Interviewer: The target is a YraN family protein from Acinetobacter, with this sequence: MMWDTKKIGLWGEATALSYLEQNGFKRLQTRYCSRYGEIDLIVEGNGTILFVEVKVRRSLRYGNASESITITKQRKIIKTAYVFLQEYPVYESYDLRFDAICIQIKQQVAKPILQDFSLLNYDLEWIQDAFNLDEV

The starting minibinder is: SSEELKAILRVMARQLRFLNRKLRRAQEEAEERGAPEEVIMRIATLRAMISALLSVIIALINLLMVVEEEERRRGGGGGSSN

Co-folded model of the target and the binder:
């Protein structure tokens, strides 16, 4: 499937957000940026803030979508989370959790006639507590 | 080191959030049993103090991140690798 990487990333983030909303979480931010990095999704529910990394994989060759987030990336996400908390103090007393949502697109023959993201066959895995503050 | 200090501050913040939740529950239980208003107010005051301390800790973590970035920029990237 020959898709623009940016469009696949946007679809993945929207798909992950919809999934989280169906599970009772409210969107706070998408693509929240700091000088240290970016967080794909920030959502809240039940007194918890989820900082969510979204990964989309188009192939099952050697890795899967559930590969762990690198230590360098984890550090950038944590730093950006603390920028978010300083900017939005109302959330400072919430529990913090760092999750990943991995979306594996199933390999299928894509036809040029139908380039509709809603027709993609995919698996979604929500990895709660993908990493924590003690690991970095 | 700066990384160690940030790690300590993050642990402190996590423990203060946990304590804040415990005190919130304690306040709710005291209200349900009709405890004296003085007791309820003391718990509420403690929760406010914990929230203020959390704000200080988060500000300190952010300050340390800024200091680290300034040190990296001035040092030219040759010293402390992570």
């Amino acid at each position: 499937m020959m898709w623009d990487t940016k469009k696949i990333g946007l679809w993945g983030e929207a798909t992950a957000l919809s999934y989280l909303e169906q599970n009772g979480f409210k969107r706070l931010q998408t693509r929240y940026c700091s000088r240290y990095g970016e967080i794909d999704l920030i959502v809240e529910g039940n007194g918890t803030i989820l900082f969510v990394e979204v990964k989309v994989r188009r192939s099952l060759r050697y890795g899967n979508a559930s590969e762990s987030i690198t230590i360098t990336k984890q550090r950038k996400i944590i730093k950006t989370a603390y920028v978010f908390l300083q900017e939005y103090p109302v959330y400072e007393s919430y529990d913090l959790r760092f999750d990943a949502i991995c979306i594996q697109i199933k390999q299928q023959v894509a036809k040029p006639i139908l380039q509709d993201f809603s027709l993609l066959n995919y698996d979604l895995e929500w990895i709660q507590d993908a990493f924590n503050l003690d690991e970095v | 080191s700066s990384e160690e200090l940030k790690a300590i501050l993050r642990v402190m913040a996590r423990q203060l959030r946990f304590l804040n939740r415990k005190l919130r529950r304690a306040q709710e239980e005291a209200e349900e049993r009709g405890a004296p208003e003085e007791v309820i107010m003391r718990i509420a005051t403690l929760r406010a103090m914990i929230s203020a301390l959390l704000s200080v800790i988060i500000a300190l973590i952010n300050l340390l991140m800024v200091v680290e970035e300034e040190e990296r920029r001035r040092g030219g990237g040759g010293g402390s690798s992570n």

Designer: All the structures and binding effects here are computed predictions, not measurements.

Interviewer: The first mutant changes the binder's arginine 10 to glutamate, arginine 17 to glutamine, asparagine 20 to glutamine and isoleucine 58 to valine. On the target, Arg10 rests against Tyr82 and Leu133, Arg17 hydrogen-bonds to the Glu92 and Tyr94 backbone, Asn20 grazes Ser93, and Ile58 sits against Tyr82, Leu85, Gln86 and Glu92. Gain, loss, or wash?

Designer: A predicted loss, so the starting design remains the current lead. Gln20 bonds to the target's Ser93 and Val58 keeps its neighbours, but Glu10 loses Leu133 and Gln17 loses the Tyr94 bond. Those losses may outweigh the gain.

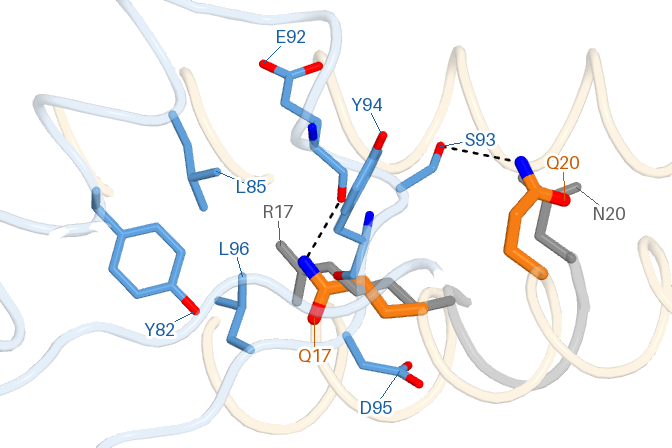
Arginine 17 and asparagine 20 to glutamine near target Glu92, Ser93 and Tyr94, with old side chains gray, new ones orange and target residues blue. Each close-up shows one of several predicted models, with close polar atoms joined by dashes; the discussion ignores those that don't recur across predictions.

Interviewer: Binder Arg21, in helix 1, forms a salt bridge with target Asp95, while Leu54, in helix 2, leans on target Ser93. What are arginine 21 to histidine and leucine 54 to histidine likely to do?

Designer: Likely diminish binding greatly. No reliable binding arrangement emerges. Histidine is shorter than arginine and mostly uncharged, so the bridge probably fails, though either substitution could be responsible.

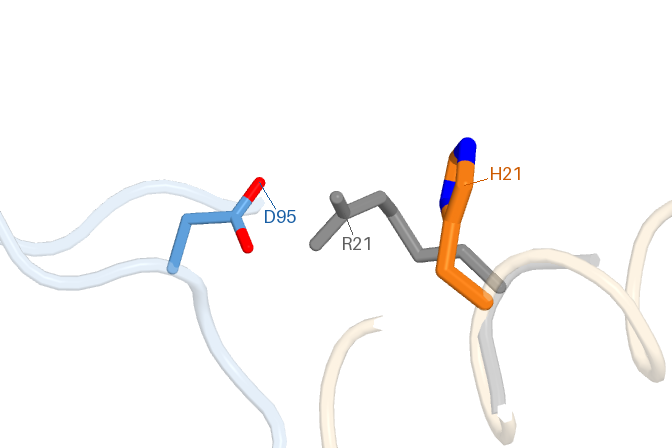
Arginine 21 to histidine, overlaid on the lead's pose beside target Asp95.

Interviewer: In helix 2, Ser55 hydrogen-bonds to target Glu92 and Ile61 contacts target Tyr82. How would serine 55 to glycine with isoleucine 61 to tyrosine change engagement?

Designer: Predicted engagement weakens sharply, and the binder's placement becomes uncertain. Glycine may loosen the helix, or the larger tyrosine may crowd the target's Tyr82.

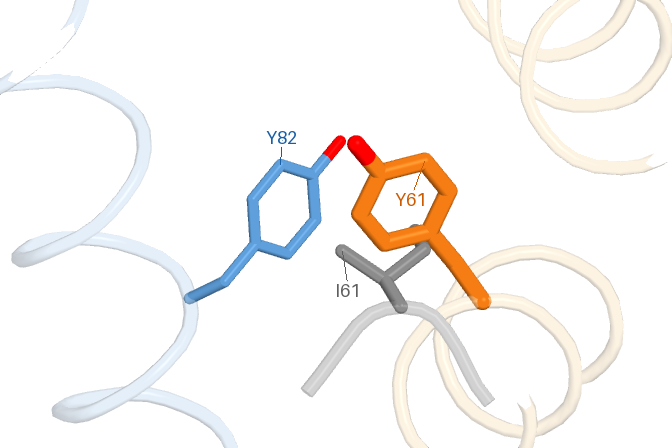
Isoleucine 61 to tyrosine beside target Tyr82.

Interviewer: Arg17, in helix 1, touches target Leu96 besides bonding to the Glu92 and Tyr94 backbone. Does arginine 17 to glutamate alone improve or worsen binding?

Designer: It worsens predicted binding drastically, leaving no dependable pose. Glutamate cannot donate hydrogen bonds to backbone carbonyls, and it probably repels the target's acidic Glu92 and Asp95.

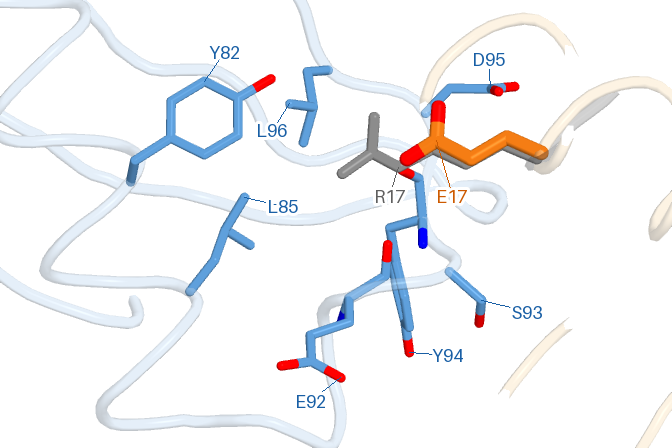
Arginine 17 to glutamate, overlaid on the lead's pose near target Glu92, Tyr94 and Asp95.

Interviewer: What's the verdict on arginine 10 to glutamine, asparagine 20 to proline, leucine 54 to phenylalanine and asparagine 62 to histidine? Arg10 touches target Tyr82 and Leu133, Asn20 and Leu54 lie by Ser93, and Asn62 hydrogen-bonds to Gln86 and the Tyr82 backbone.

Designer: Very unfavourable, with much weaker predicted binding and no settled complex. Proline could disrupt helix 1, and histidine may not reproduce Asn62's bonds, but the effects can't be separated.

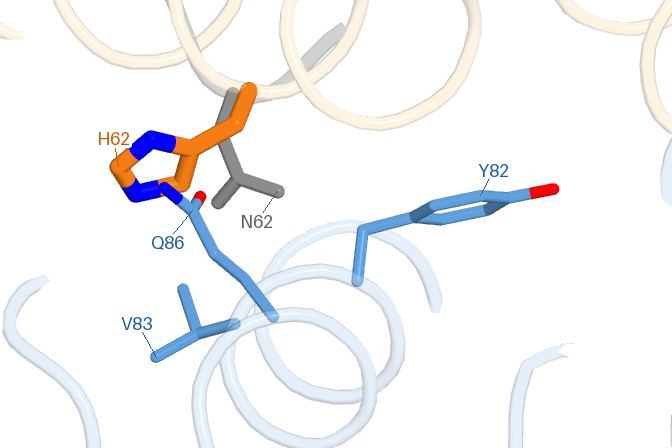
Asparagine 62 to histidine, overlaid on the lead's pose near target Tyr82, Val83 and Gln86.

Interviewer: Val11, in helix 1, only brushes target Asp134. Is the valine 11 to arginine mutant worse than the current lead?

Designer: No, it is predicted to bind better and becomes the current lead. Arg11 only skims the target's Asp134 and Val136, so contacts explain little. Positive charge near that acidic tail may help.

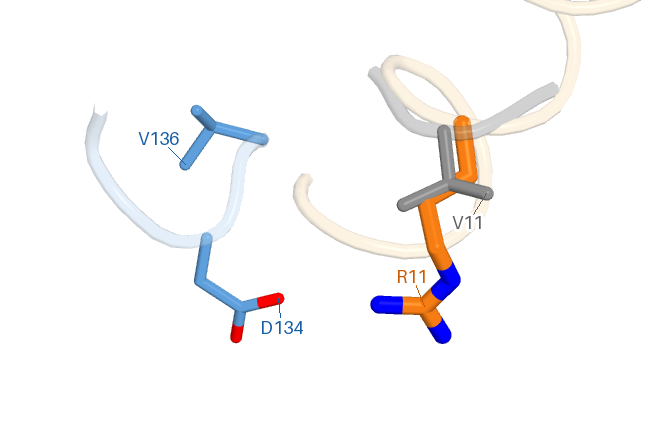
Valine 11 to arginine near target Asp134 and Val136.

Interviewer: Asn62, in helix 2, bonds to target Gln86 and the Tyr82 backbone. Quick sanity check on asparagine 62 to valine: gain, loss, or wash?

Designer: A computed loss. The binder shifts, placing Val62 against the target's Ile78, Lys79 and Tyr82. Valine's side chain cannot hydrogen-bond, which suggests the amide helps hold the helix in position.

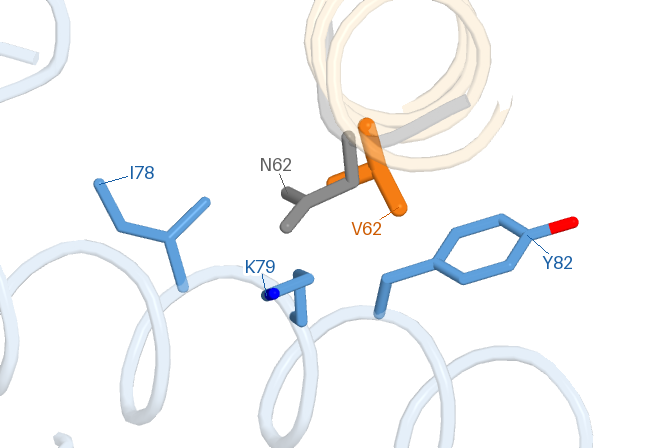
Asparagine 62 to valine near target Ile78, Lys79 and Tyr82, with the old binder overlaid on the new pose.

Interviewer: Arg11 skims target Asp134 and Val136, and Ala59 just reaches target Gln86. What would arginine 11 to asparagine with alanine 59 to leucine do?

Designer: Likely diminish binding. Leu59 presses against the target's Gln86, but Asn11 makes no lasting contact. Giving up the helpful arginine is a plausible cause, although leucine could contribute.

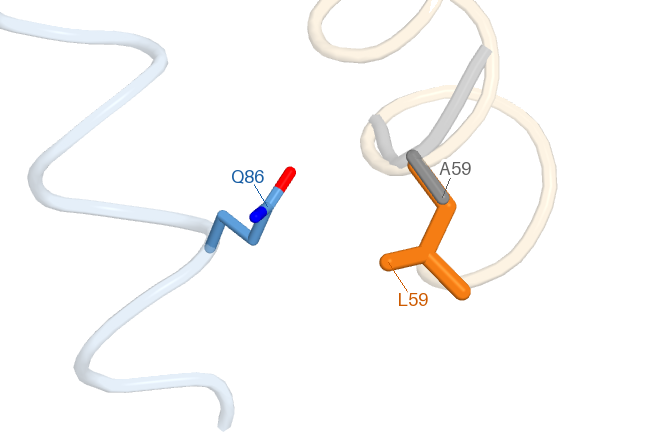
Alanine 59 to leucine beside target Gln86.

Interviewer: Arg10 lies against target Tyr82, and Ser51, in helix 2, grazes target Glu92. How would arginine 10 to methionine with serine 51 to histidine change engagement?

Designer: It strengthens predicted engagement, and both substitutions enter the current lead. Met10 keeps the Tyr82 contact. His51 reaches a target loop, touching Val90 and hydrogen-bonding to Ser93 and the Pro89 backbone, while binder Asn20 gains a bond to the Ser93 backbone. That network plausibly helps, though methionine may share the credit.

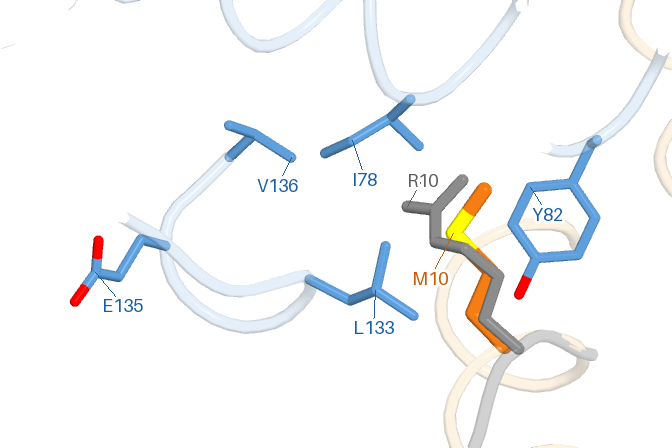
Arginine 10 to methionine near target Ile78, Tyr82 and Leu133.

Interviewer: Arg14, in helix 1, forms a salt bridge with target Asp134, and Glu69 lightly touches target Arg35 and Tyr36. Do arginine 14 to lysine and glutamate 69 to valine improve or worsen binding?

Designer: Neither; the prediction looks neutral, and the lead stands. Lys14 keeps the bridge and Val69 stays peripheral, so either positive side chain seems to serve at 14.

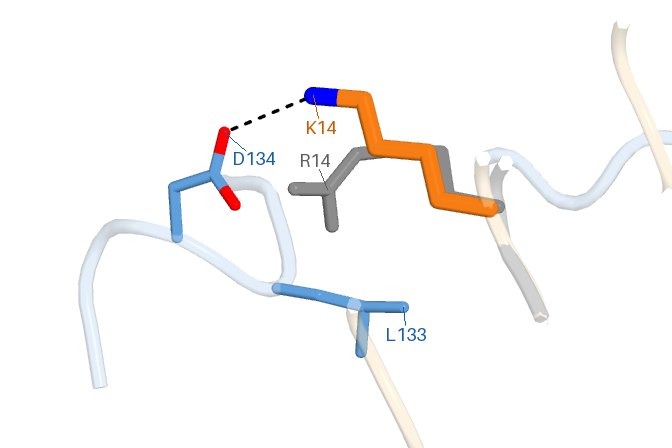
Arginine 14 to lysine near target Leu133 and Asp134.

Interviewer: What's the verdict on arginine 24 to methionine, leucine 54 to proline, methionine 65 to leucine and glutamate 69 to methionine? On the target, Arg24 brushes Asn46, Leu54 meets Ser93, Met65 rests on Tyr36 and Lys79, and Glu69 skims Arg35 and Tyr36.

Designer: Strongly unfavourable in the prediction, with no trustworthy placement. A proline within helix 2 is my main suspect, since it interrupts the helix's backbone bonding.

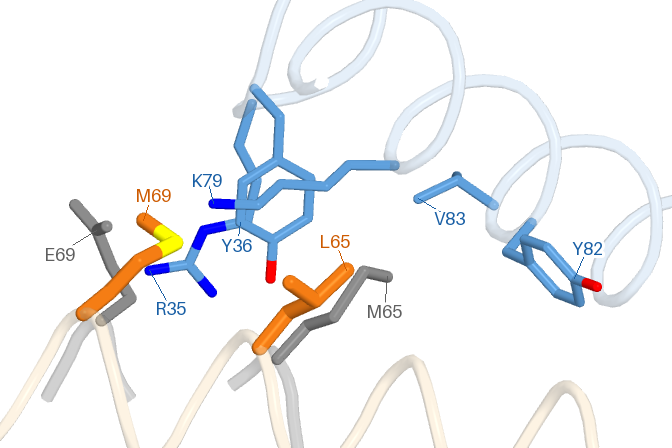
Methionine 65 to leucine and glutamate 69 to methionine, overlaid on the lead's pose near target Arg35, Tyr36 and Lys79.

Interviewer: Arg17 both bonds to the target's backbone and touches its Leu96. Is the arginine 17 to leucine mutant worse than the current lead?

Designer: Yes, it is predicted to be much worse. Leu17 keeps Leu96 but loses the backbone bonds, and binder His51 and Leu54 lose their hold on target Ser93. Arginine's polar tip apparently steadies this whole region.

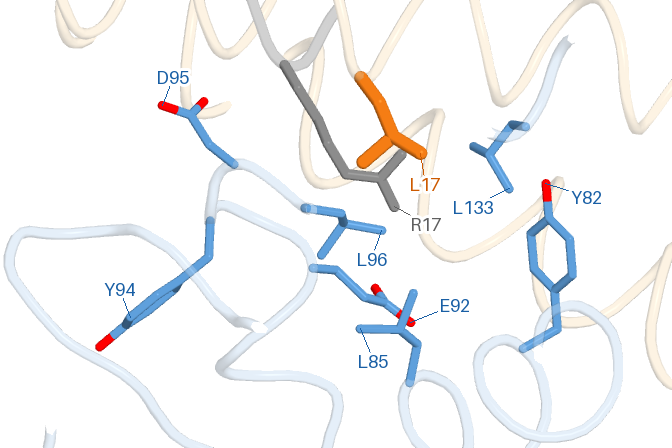
Arginine 17 to leucine near target Glu92, Tyr94 and Leu96.

Interviewer: His51 engages target Pro89, Val90 and Ser93. Histidine 51 to glutamate: gain, loss, or wash?

Designer: A predicted loss. Glu51 only grazes the target's Ser93, and binder Asn20 loses its bond there. The ring probably supplies a shape and hydrogen-bond donor that glutamate lacks.

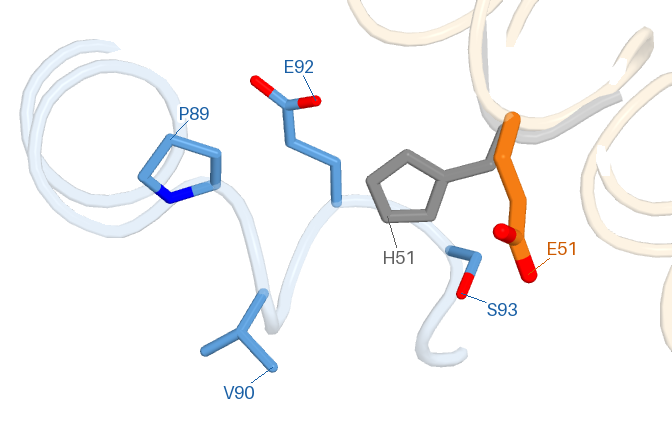
Histidine 51 to glutamate near target Pro89, Val90 and Ser93.

Interviewer: Arg21 lies against target Asp95 and pairs with its charge. What's arginine 21 to asparagine likely to do?

Designer: Likely diminish binding severely, as no convincing complex forms. Asparagine is short and neutral, so this position seems to need reach and positive charge.

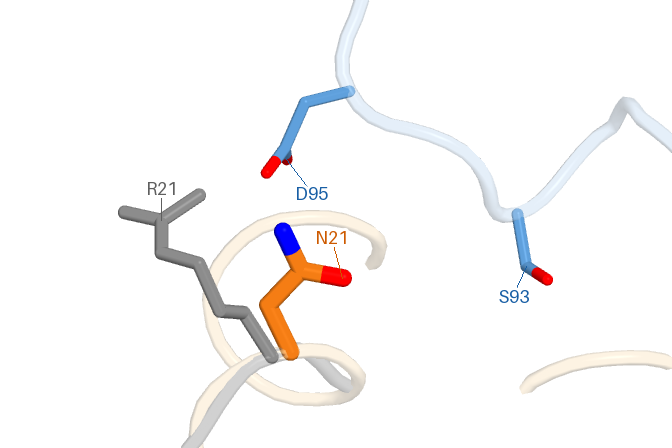
Arginine 21 to asparagine, overlaid on the lead's pose near target Ser93 and Asp95.

Interviewer: How would arginine 14 to leucine, asparagine 20 to glutamate, arginine 24 to serine and glutamate 69 to proline change engagement? Arg14 pairs with target Asp134, Asn20 bonds to the Ser93 backbone, and Arg24 and Glu69 skim Asn46 and Arg35, respectively.

Designer: Modelled engagement weakens greatly. The binder repositions, with Leu14 against the target's Ile78, Tyr82 and Leu133, and the other new residues make no steady contact. Hydrophobic packing apparently doesn't replace the lost polar links.

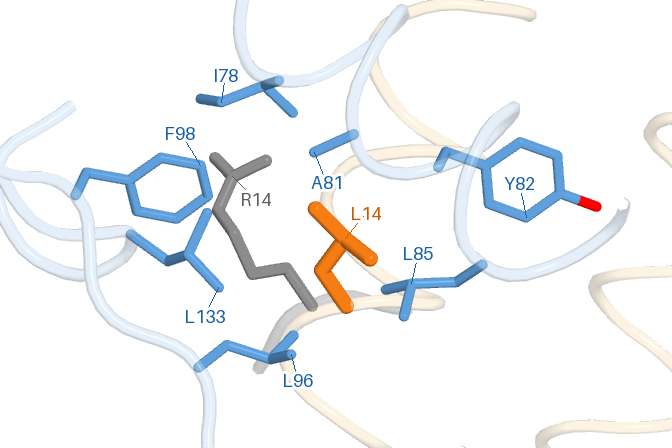
Arginine 14 to leucine near target Ile78, Tyr82 and Leu133, with the old binder overlaid on the new pose.

Interviewer: Asn20, in helix 1, bonds to the target's Ser93 backbone. Can you tell me whether asparagine 20 to lysine improves or worsens binding?

Designer: It worsens predicted binding greatly. Lys20 still bonds to Ser93, but binder His51 loses its links to target Pro89, Val90 and Ser93. The longer side chain may compete with histidine for that loop.

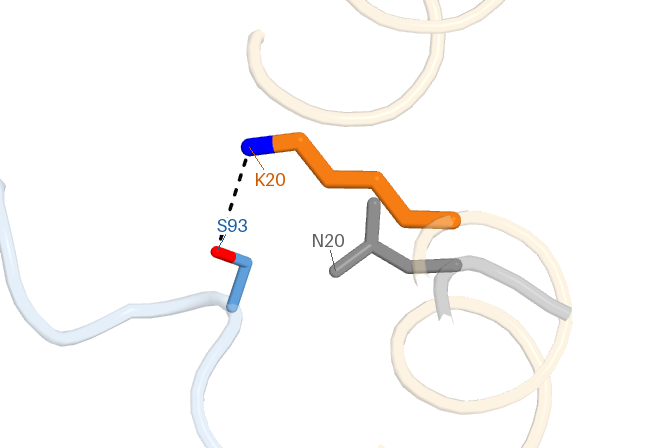
Asparagine 20 to lysine beside target Ser93.

Interviewer: What's the verdict on arginine 17 to lysine, arginine 21 to threonine, serine 55 to glutamate and methionine 65 to aspartate? The arginines hold the target's backbone and Asp95, Ser55 bonds to Glu92, and Met65 meets Tyr36 and Lys79.

Designer: Very unfavourable, with no credible predicted pose. Both arginines have proved sensitive to substitution, and Glu55 would face the target's like-charged Glu92, so several causes are possible.

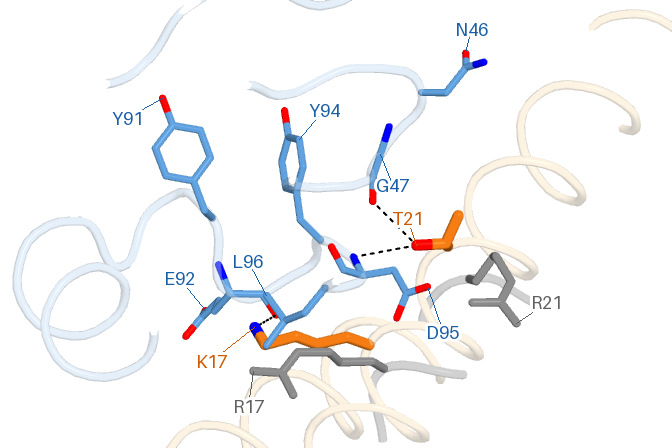
Arginine 17 to lysine and arginine 21 to threonine near target Glu92, Tyr94 and Asp95.

Interviewer: Arg17 bonds to the target's Glu92 and Tyr94 backbone, and Glu69 skims Arg35 and Tyr36. Is arginine 17 to leucine with glutamate 69 to valine worse than the current lead?

Designer: Yes, far worse in the prediction. Leu17 retains only target Leu96, and Val69 brushes Tyr36. Binder Asn20 and His51 form bonds with Glu92, apparently without compensating. Leucine alone does similar damage, so it is the likely cause.

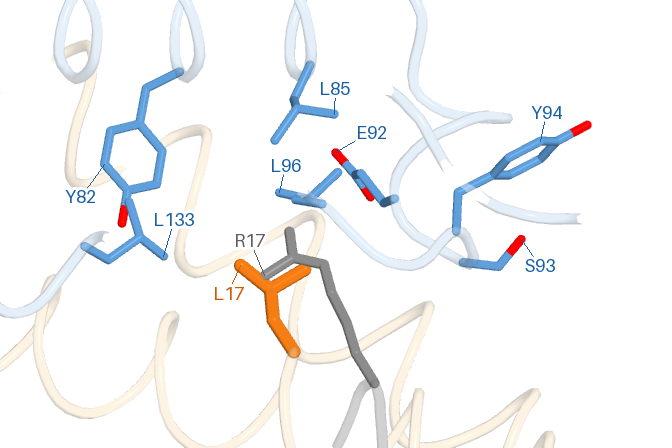
Arginine 17 to leucine near target Glu92, Ser93, Tyr94 and Leu96.

Interviewer: In helix 2, take serine 55 to valine, isoleucine 58 to threonine, methionine 65 to phenylalanine and arginine 72 to glutamate. Ser55 bonds to target Glu92, Ile58 meets Tyr82, Leu85, Gln86 and Glu92, Met65 touches Tyr36 and Lys79, and Arg72 has no lasting contact. Gain, loss, or wash?

Designer: A predicted gain, and all four join the current lead. Val55 rests against the target's Glu92, Thr58 keeps its neighbours while taking over the Glu92 hydrogen bond, and Phe65 adds Tyr82. Glu72 stays clear. Binder Arg17 also gains a salt bridge with Glu92. A snugger fit around that glutamate and extra aromatic packing may both help, but no substitution is isolated.

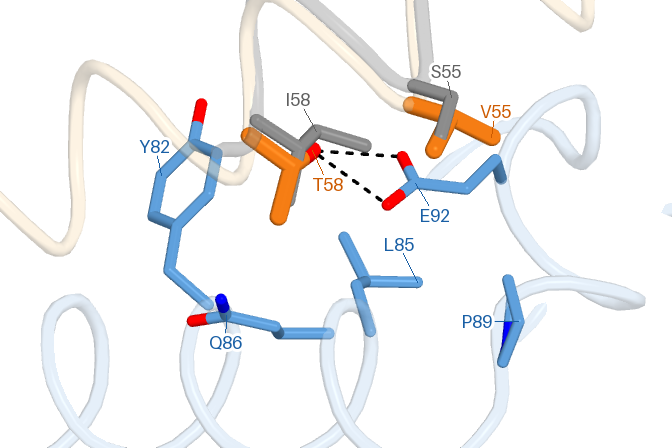
Isoleucine 58 to threonine and serine 55 to valine near target Tyr82, Gln86 and Glu92.

Interviewer: Which design is best overall?

Designer: That mutant, which is predicted to bind far better than the start, with a confidently modelled interface. It carries Met10, Arg11, His51, Val55, Thr58, Phe65 and Glu72: SSEELKAILMRMARQLRFLNRKLRRAQEEAEERGAPEEVIMRIATLRAMIHALLVVITALINLLFVVEEEEERRGGGGGSSN

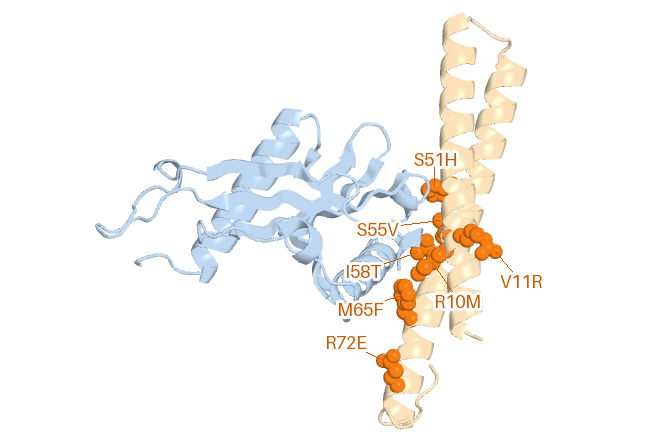
The final complex, with the target pale blue, the binder pale orange and side chains that differ from the start as orange spheres.

Interviewer: What does this target want from a binder?

Designer: On helix 1, the predictions favour arginine at 17 for the target's Glu92 and Tyr94 backbone, arginine at 21 for Asp95, and positive side chains at 11 and 14 near Asp134. Compact Asn20 and His51 share the loop around target Ser93.

On helix 2, they favour an amide at 62 for the target's Gln86 and Tyr82 backbone. The best design also surrounds target Glu92 with Leu54, Val55 and Thr58, and covers Tyr82 with Met10, Ile61 and Phe65, though their individual contributions are uncertain.

They disfavour acidic residues at 17 or 51, lysine at 20, a short neutral residue at 21, and trading the hydrogen bonds at 17 or 62 for hydrophobic contact. Helical prolines appear only alongside other substitutions, but each such mutant is predicted to bind far worse.